Target, a type II toxin-antitoxin system RelE/ParE family toxin from an unclassified Flavobacterium: MKIKFSKIAQLEYEEIIYYLYDNFGKEKATKFSDLLKQNLKQVKQFPESFSFFQNTDKRKFMVNPYITVIYYVNKDLECVEILNFWFNRSNPEVLLQHL

Starting design, a 91-residue minibinder: MRRRKRRVRRRFGRLLDQMLSVAREQLARDADGIEALRREFAARGDASAAELARVAERLEPRVRRSGSEFLRNLLVKMDILVRILRRLERQ

Co-folded model of the target and the binder:
């Protein structure tokens, strides 16, 4: 299946990468990107391998303990749509320190 | 570079609009307070990171009282945008 990022997901990815780079350096930003890429490879091969997000028809996977990706399997378009990011904790400083 | 700051402010405004949509639907009393904050934000077309931080700070107790994980997530995203704008102001 193809992977397609929503406009919102693209913006949020860039915001997270910028924040990680600025506050924790290139290594942390690169590790987040690499972990995301590993998860996307699995989603591309096994789109329905991750659980549903709450009581919706959207699915989720965790990039790390603090950041979750919300996605939708569009079978009609044979596409996995990456919709947005979800933060598992409230404090971004605590959230990003454990990356 | 000045376009990046404008994009951050626009993103922040969109998150406020999402909060208003949820509040009007679920949190009628908080909707008035959030709407007042939205108008204050809109009146400042070139808001500073400190001004955005103050808006986010004033939203926090309302978001906490709501118990809404969706609103909590919007507030986290707003806090990230404040930090990005603060960094851009130093450039």
């Amino acid at each position: 299946m193809k992977i397609k990022f929503s406009k919102i997901a693209q913006l949020e990815y860039e915001e997270i990468i910028y924040y990680l780079y600025d506050n924790f350096g290139k290594e942390k930003a690169t590790k987040f990107s690499d972990l995301l890429k590993q998860n996307l490879k699995q989603v591309k091969q096994f789109p329905e391998s991750f659980s549903f997000f709450q009581n919706t028809d959207k699915r989720k996977f965790m990039v790390n303990p603090y950041i979750t990706v919300i996605y939708y399997v569009n079978k009609d378009l044979e596409c996995v749509e990456i919709l947005n990011f979800w933060f598992n904790r409230s404090n971004p400083e605590v959230l990003l320190q454990h990356l | 570079m000045r376009r990046r700051k404008r994009r951050v402010r626009r993103r922040f405004g969109r998150l406020l609009d999402q909060m208003l949509s949820v509040a009007r639907e679920q949190l009628a009393r908080d909707a008035d307070g959030i709407e007042a904050l939205r108008r204050e934000f809109a009146a400042r077309g070139d808001a500073s990171a400190a001004e955005l931080a103050r808006v986010a700070e004033r939203l926090e107790p309302r978001v906490r009282r709501s118990g809404s994980e969706f609103l909590r997530n919007l507030l986290v995203k707003m806090d990230i945008l404040v930090r990005i704008l603060r960094r851009l102001e130093r450039q």

The site combined a helical face of the target (acidic E12, E15 and D22, aromatic Y18 and Y19), a strand carrying F85, W86 and F87, and the following stretch from R89 to L96. The binder met it mainly through helix 4, with R11 reaching in from helix 1. All structures and binding effects here were computed, not measured.

Each step mutated the working design, meaning the best so far. Residues below belong to the binder unless assigned to the target.

## Step 1

R14->E + E69->Q + V76->N + R83->N ranked far lower than the start. V76 had rested against target F87 and S90, E69 against target W86, and R83 had paired with target E93; R14 had no lasting contact. Putting a polar amide beside a phenyl ring may have been costly, but the variant could not be placed reliably, leaving the cause open.

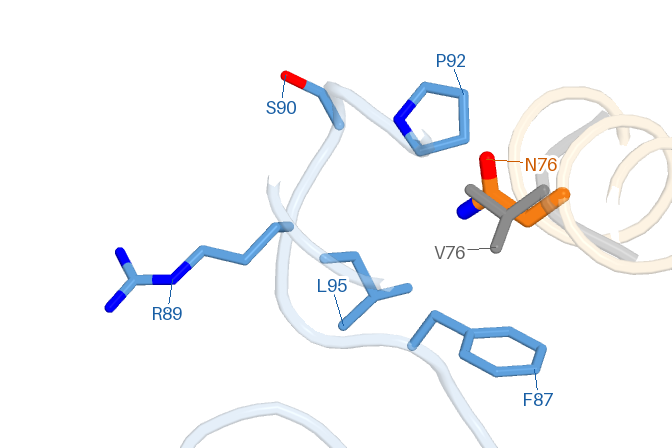
V76->N beside target F87, S90 and P92, with the old side chain gray, the new one orange and target residues blue. Here and below, any dashes link polar atoms that lie close in one sampled model; the text follows the consensus of the predictions, so the two can differ.

## Step 2

With R7->S + N73->H + L88->H + Q91->R, the design was much less likely to bind, by the model. N73 had lain against target W86 and hydrogen-bonded to the target F87 backbone, a geometry that histidine may not reproduce. Q91 had bonded to target Y18, while R7 and L88 only grazed the surface. No dependable pose emerged to show which loss mattered.

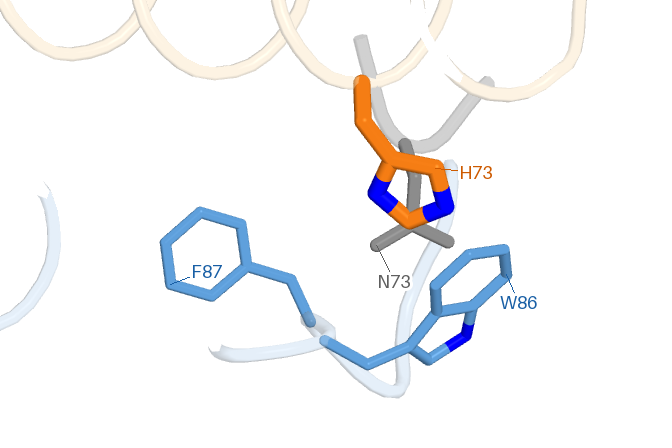
N73->H with target W86 and F87.

## Step 3

I80->H + R83->Y was predicted to be strongly deleterious. I80 had sat against target Y19 and F87, an aromatic surface suited to a nonpolar side chain. Histidine is more polar, and tyrosine at 83 could not keep the salt bridge to target E93. Either might account for the result, though the new binding mode was uncertain.

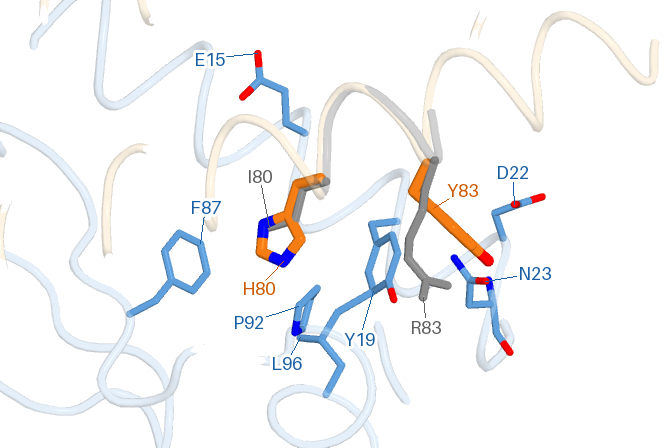
I80->H + R83->Y laid onto the earlier pose, near target Y19, F87 and L96.

## Step 4

After K77->S + R83->T, the modelled interaction became far weaker. K77 had linked two parts of the target, forming a salt bridge with its helical E12 and a hydrogen bond with the backbone of its strand residue F85, while lying along its F87. Serine is uncharged and probably too short for this job. The charge at 83 went too, and no convincing complex remained.

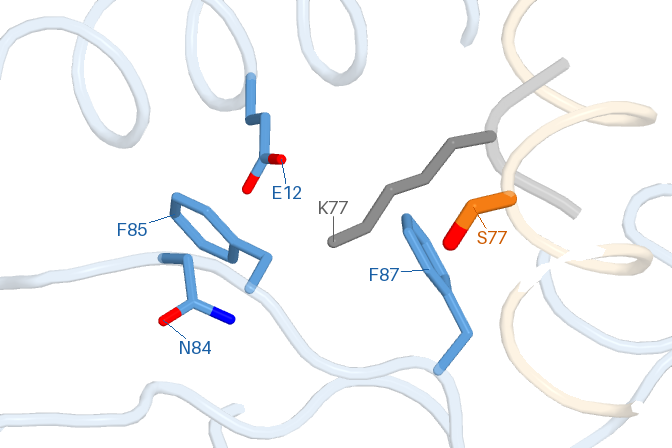
K77->S superposed on the earlier pose, with target E12, F85 and F87.

## Step 5

R64->K + F70->E ranked higher and became the working design. Position 64, in helix 3, made no sustained target contact with either side chain, and position 70 only brushed target W86 before and after. The contacts did not explain the gain.

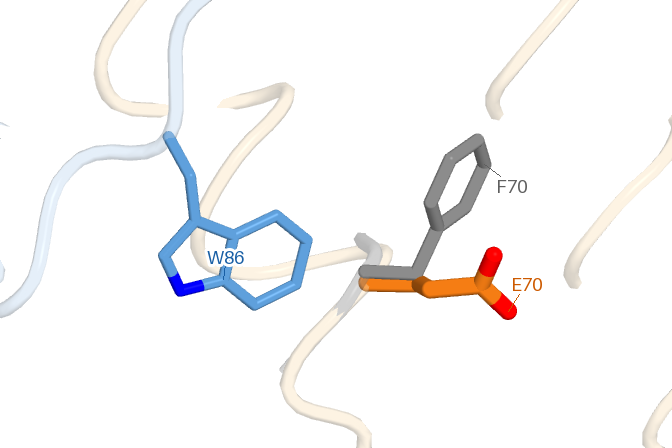
F70->E next to target W86.

## Step 6

E69->V + I80->E + R83->M + I84->F gave much lower predicted affinity. I80 had been nestled against target Y19, F87 and L96, where a carboxylate would presumably pay heavily for shedding water. Methionine also could not replace the polar bonds from R83 to target N23 and E93. With the side chains facing target W86 and Y18 changed as well, and no trustworthy pose, blame could not be divided.

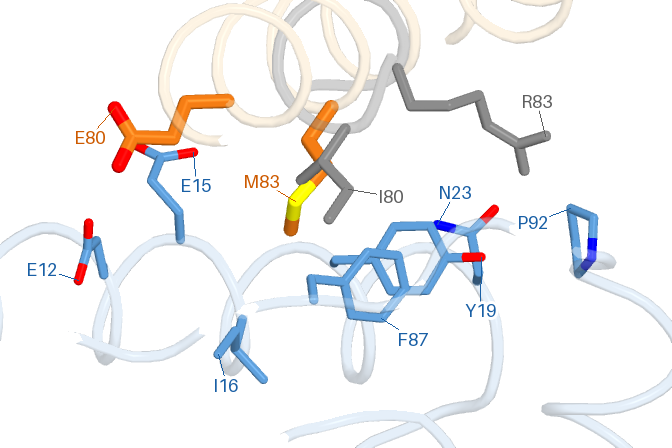
R83->M + I80->E among target E15, Y19, N23 and F87.

## Step 7

The model found R11->F + K77->E far less likely to bind. R11 had formed salt bridges with target E12 and E15, and K77 with target E12. The pair removed both positive charges from this acidic patch and added a negative one. Lost attraction and new repulsion were plausible causes, although the variant's placement was unresolved.

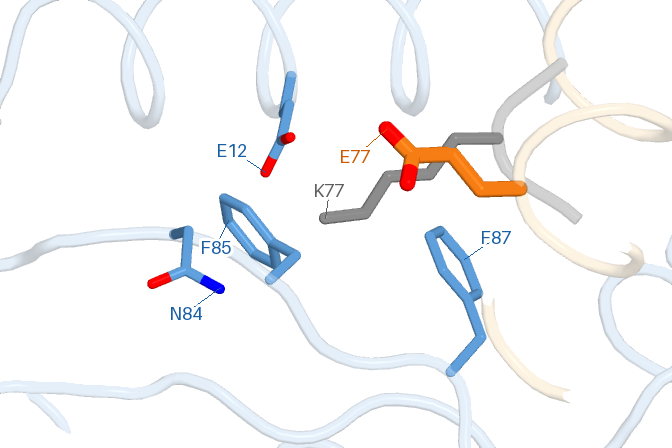
K77->E laid onto the earlier pose, beside target E12, F85 and F87.

## Step 8

L71->Q + I84->R was predicted to be beneficial, and both mutations were carried forward. I84 had touched target E15 and Y18. Arginine kept the contact with that tyrosine and added a salt bridge to target D22, while Q91 lost its hydrogen bond to target Y18. A long side chain with a charged tip suits an aromatic ring beside an acid, which probably helped. Position 71 stayed off the interface, but its effect was not tested separately.

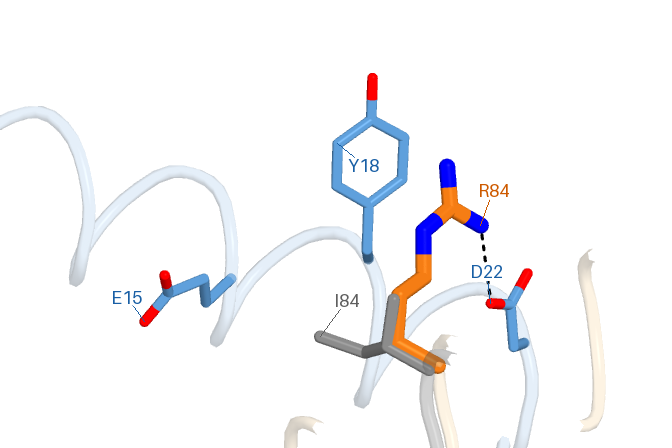
I84->R with target E15, Y18 and D22.

## Step 9

E70->A + K77->A ranked far below the new working design. E70 had merely skimmed target W86, whereas K77 still held its bonds to target E12 and F85. Alanine can make neither bond, so trimming the lysine seemed the likelier cause. The model offered no reliable arrangement for the variant.

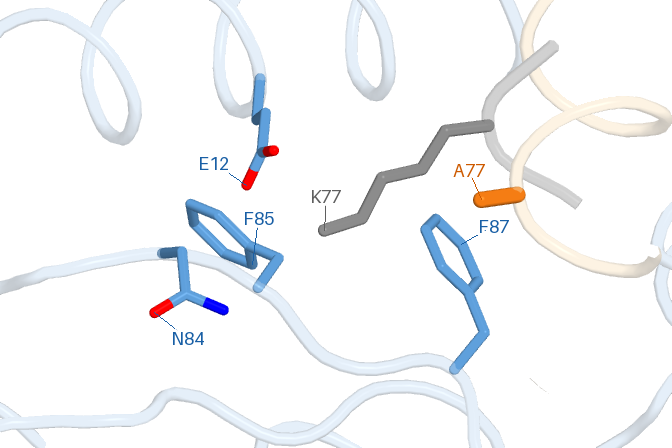
K77->A placed on the earlier pose, with target E12, F85 and F87.

## Step 10

For I80->L + R84->Y, predicted affinity was much lower. L80 still met target Y19 and F87, and Y84 still met target Y18, but the salt bridge to target D22 disappeared. A new contact between V76 and target L95 did not compensate. The lost charge pair was the visible suspect, though leucine's different branching may also have fitted less well.

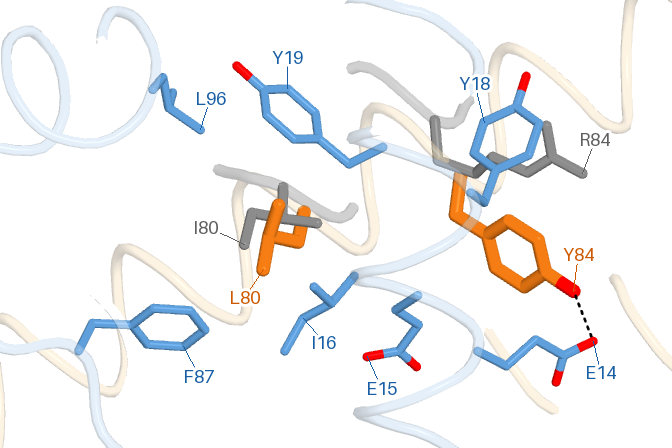
I80->L + R84->Y against target Y18, Y19 and F87.

## Step 11

R11->A + R83->Y greatly weakened the modelled interaction. A11 still touched target E15, but the salt bridges to target E12 and E15 were gone. R83 had by now contacted only target Y19; tyrosine kept that contact and reached target L96, while R87 lost its packing against target D22. This pointed toward the missing charge at 11, without clearing the tyrosine.

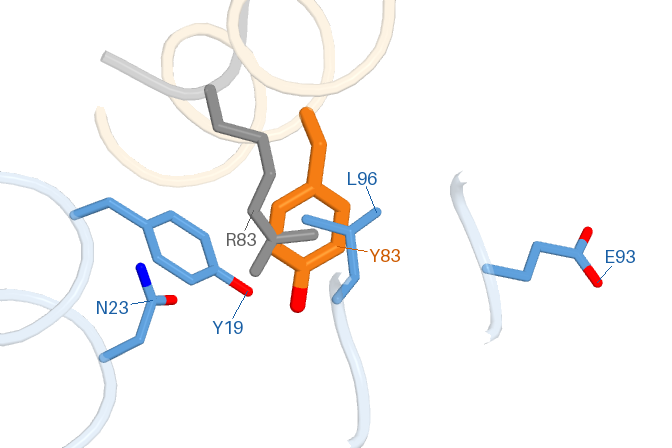
R83->Y near target Y19, E93 and L96.

## Step 12

The prediction for R11->Y + E70->L was strongly deleterious. Y11 left the acidic pair and settled against target K7, I8 and L11, L70 made fuller contact with target W86, and R84 switched its salt bridge from target D22 to target E15. The added packing apparently could not make up for the charge pairing of R11.

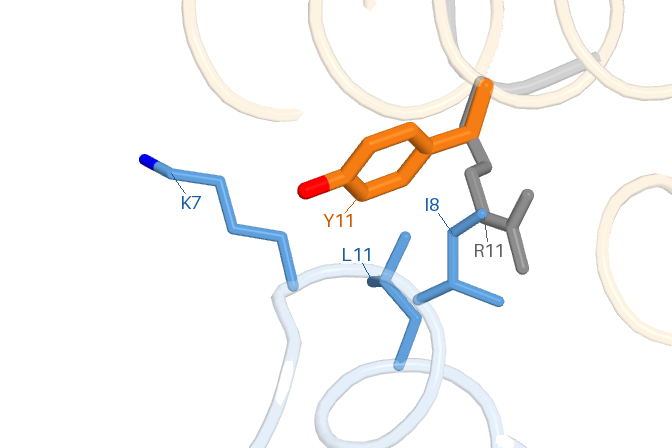
R11->Y with target K7, I8 and L11, the old binder laid onto the new pose.

## Step 13

E69->L + K77->Q left the design much less likely to bind, by the model. E69 had leaned on target W86, which leucine could in principle also do. Glutamine can donate a hydrogen bond but cannot form a salt bridge with target E12, suggesting that polarity alone was insufficient at 77. The pose was too uncertain to check this.

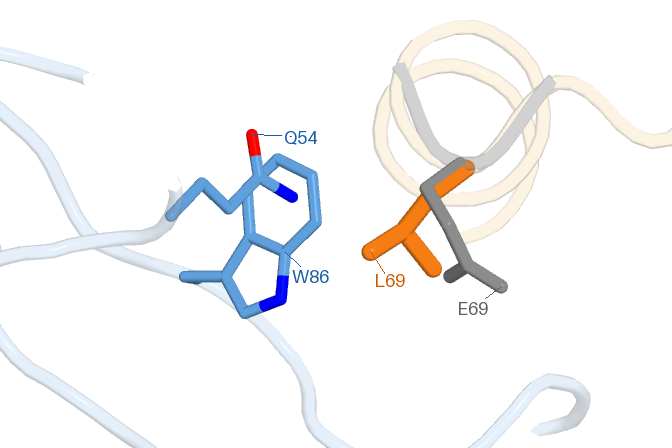
E69->L superposed on the earlier pose, beside target Q54 and W86.

## Step 14

L81->I + R87->Q ranked lower. Position 81 stayed against target E15 and Q87 stayed against target D22, but that aspartate lost its salt bridges to both 87 and R84. Elsewhere, R7 paired with target E14, L75 reached target P92 and V76 reached target L95. These gains seemingly did not offset leaving the aspartate without its positive partners.

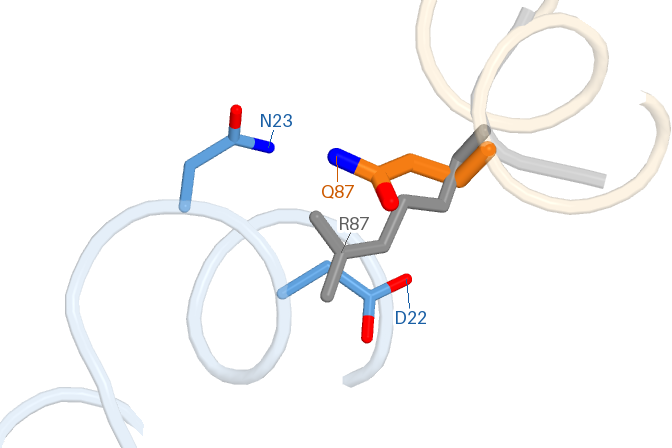
R87->Q with target D22 and N23.

## Step 15

With N73->I + K77->Y, predicted affinity fell sharply. The original side chains had hydrogen-bonded to the target backbone, N73 at its F87 and K77 at its F85. Isoleucine has no polar side-chain group, and tyrosine is bulky and uncharged, so the hold on the strand was probably disrupted. No well-defined complex was obtained.

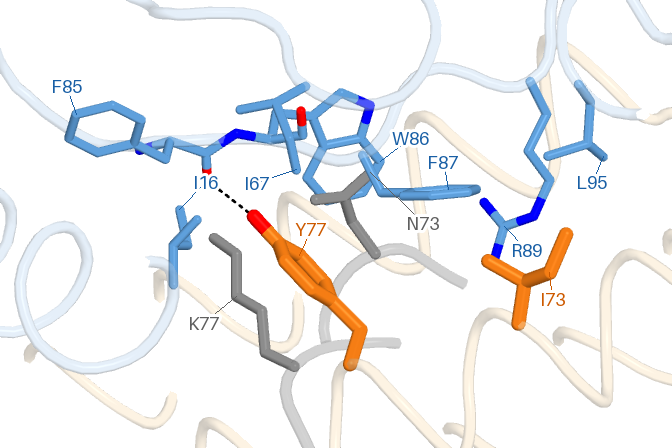
K77->Y + N73->I near target F85, W86 and F87.

## Step 16

G45->S + E69->P + V76->I + D79->L made the modelled interaction stronger, and all four mutations were kept. I76 retained valine's contacts with target F87 and P92 and extended to target L95. D79 had hardly reached target P92, whereas L79 lay against target L96. P69 preserved the contact with target W86, and loop position 45 remained off the interface. Better coverage of the nonpolar patch was a reasonable explanation, although no mutation was isolated.

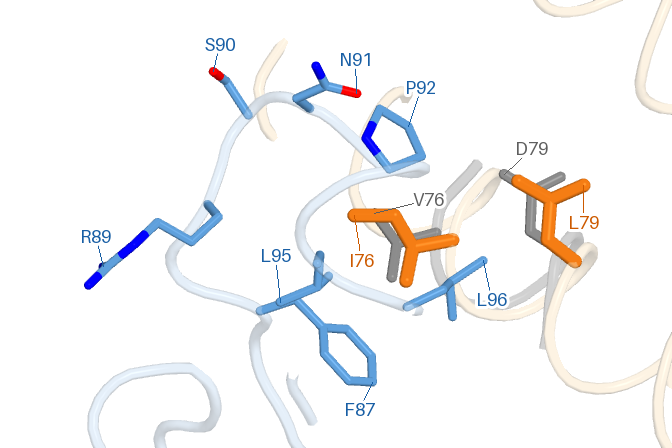
V76->I + D79->L against target F87, P92, L95 and L96.

## The resulting design

The best design overall, from step 16: MRRRKRRVRRRFGRLLDQMLSVAREQLARDADGIEALRREFAARSDASAAELARVAERLEPRVKRSGSPEQRNLLIKMLILVRRLRRLERQ

It ranked far higher than the start and carried G45->S + R64->K + E69->P + F70->E + L71->Q + V76->I + D79->L + I84->R.

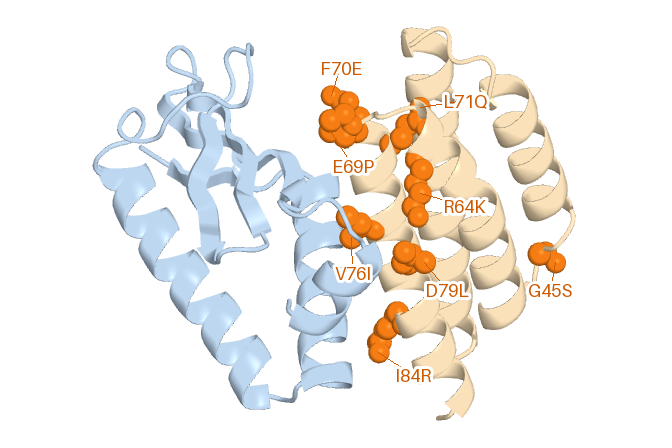
The final complex, with the target pale blue, the binder pale orange and side chains that differ from the start as orange spheres.

The predictions favored long, positive side chains along the target's acidic helix: R11 facing target E12 and E15, K77 facing target E12, and R84 and R87 facing target D22. Along the strand, they favored N73 and K77 as hydrogen-bond partners for the target backbone. Over target Y19, F87, P92, L95 and L96, they favored aliphatic side chains, namely I76, L79 and I80. Position 69 accepted proline against target W86.

Since mutations always came in groups, preferences at single positions remained inferences. Every variant that replaced R11, N73, K77, I80 or R83 ranked far lower, though R83, which ended up hydrogen-bonded to target Y19, was only changed alongside other likely culprits. The predictions argued against removing positive charge opposite the acids, trading salt bridges for aromatic packing, disturbing the backbone hydrogen bonds, and putting polar side chains at 76 or 80.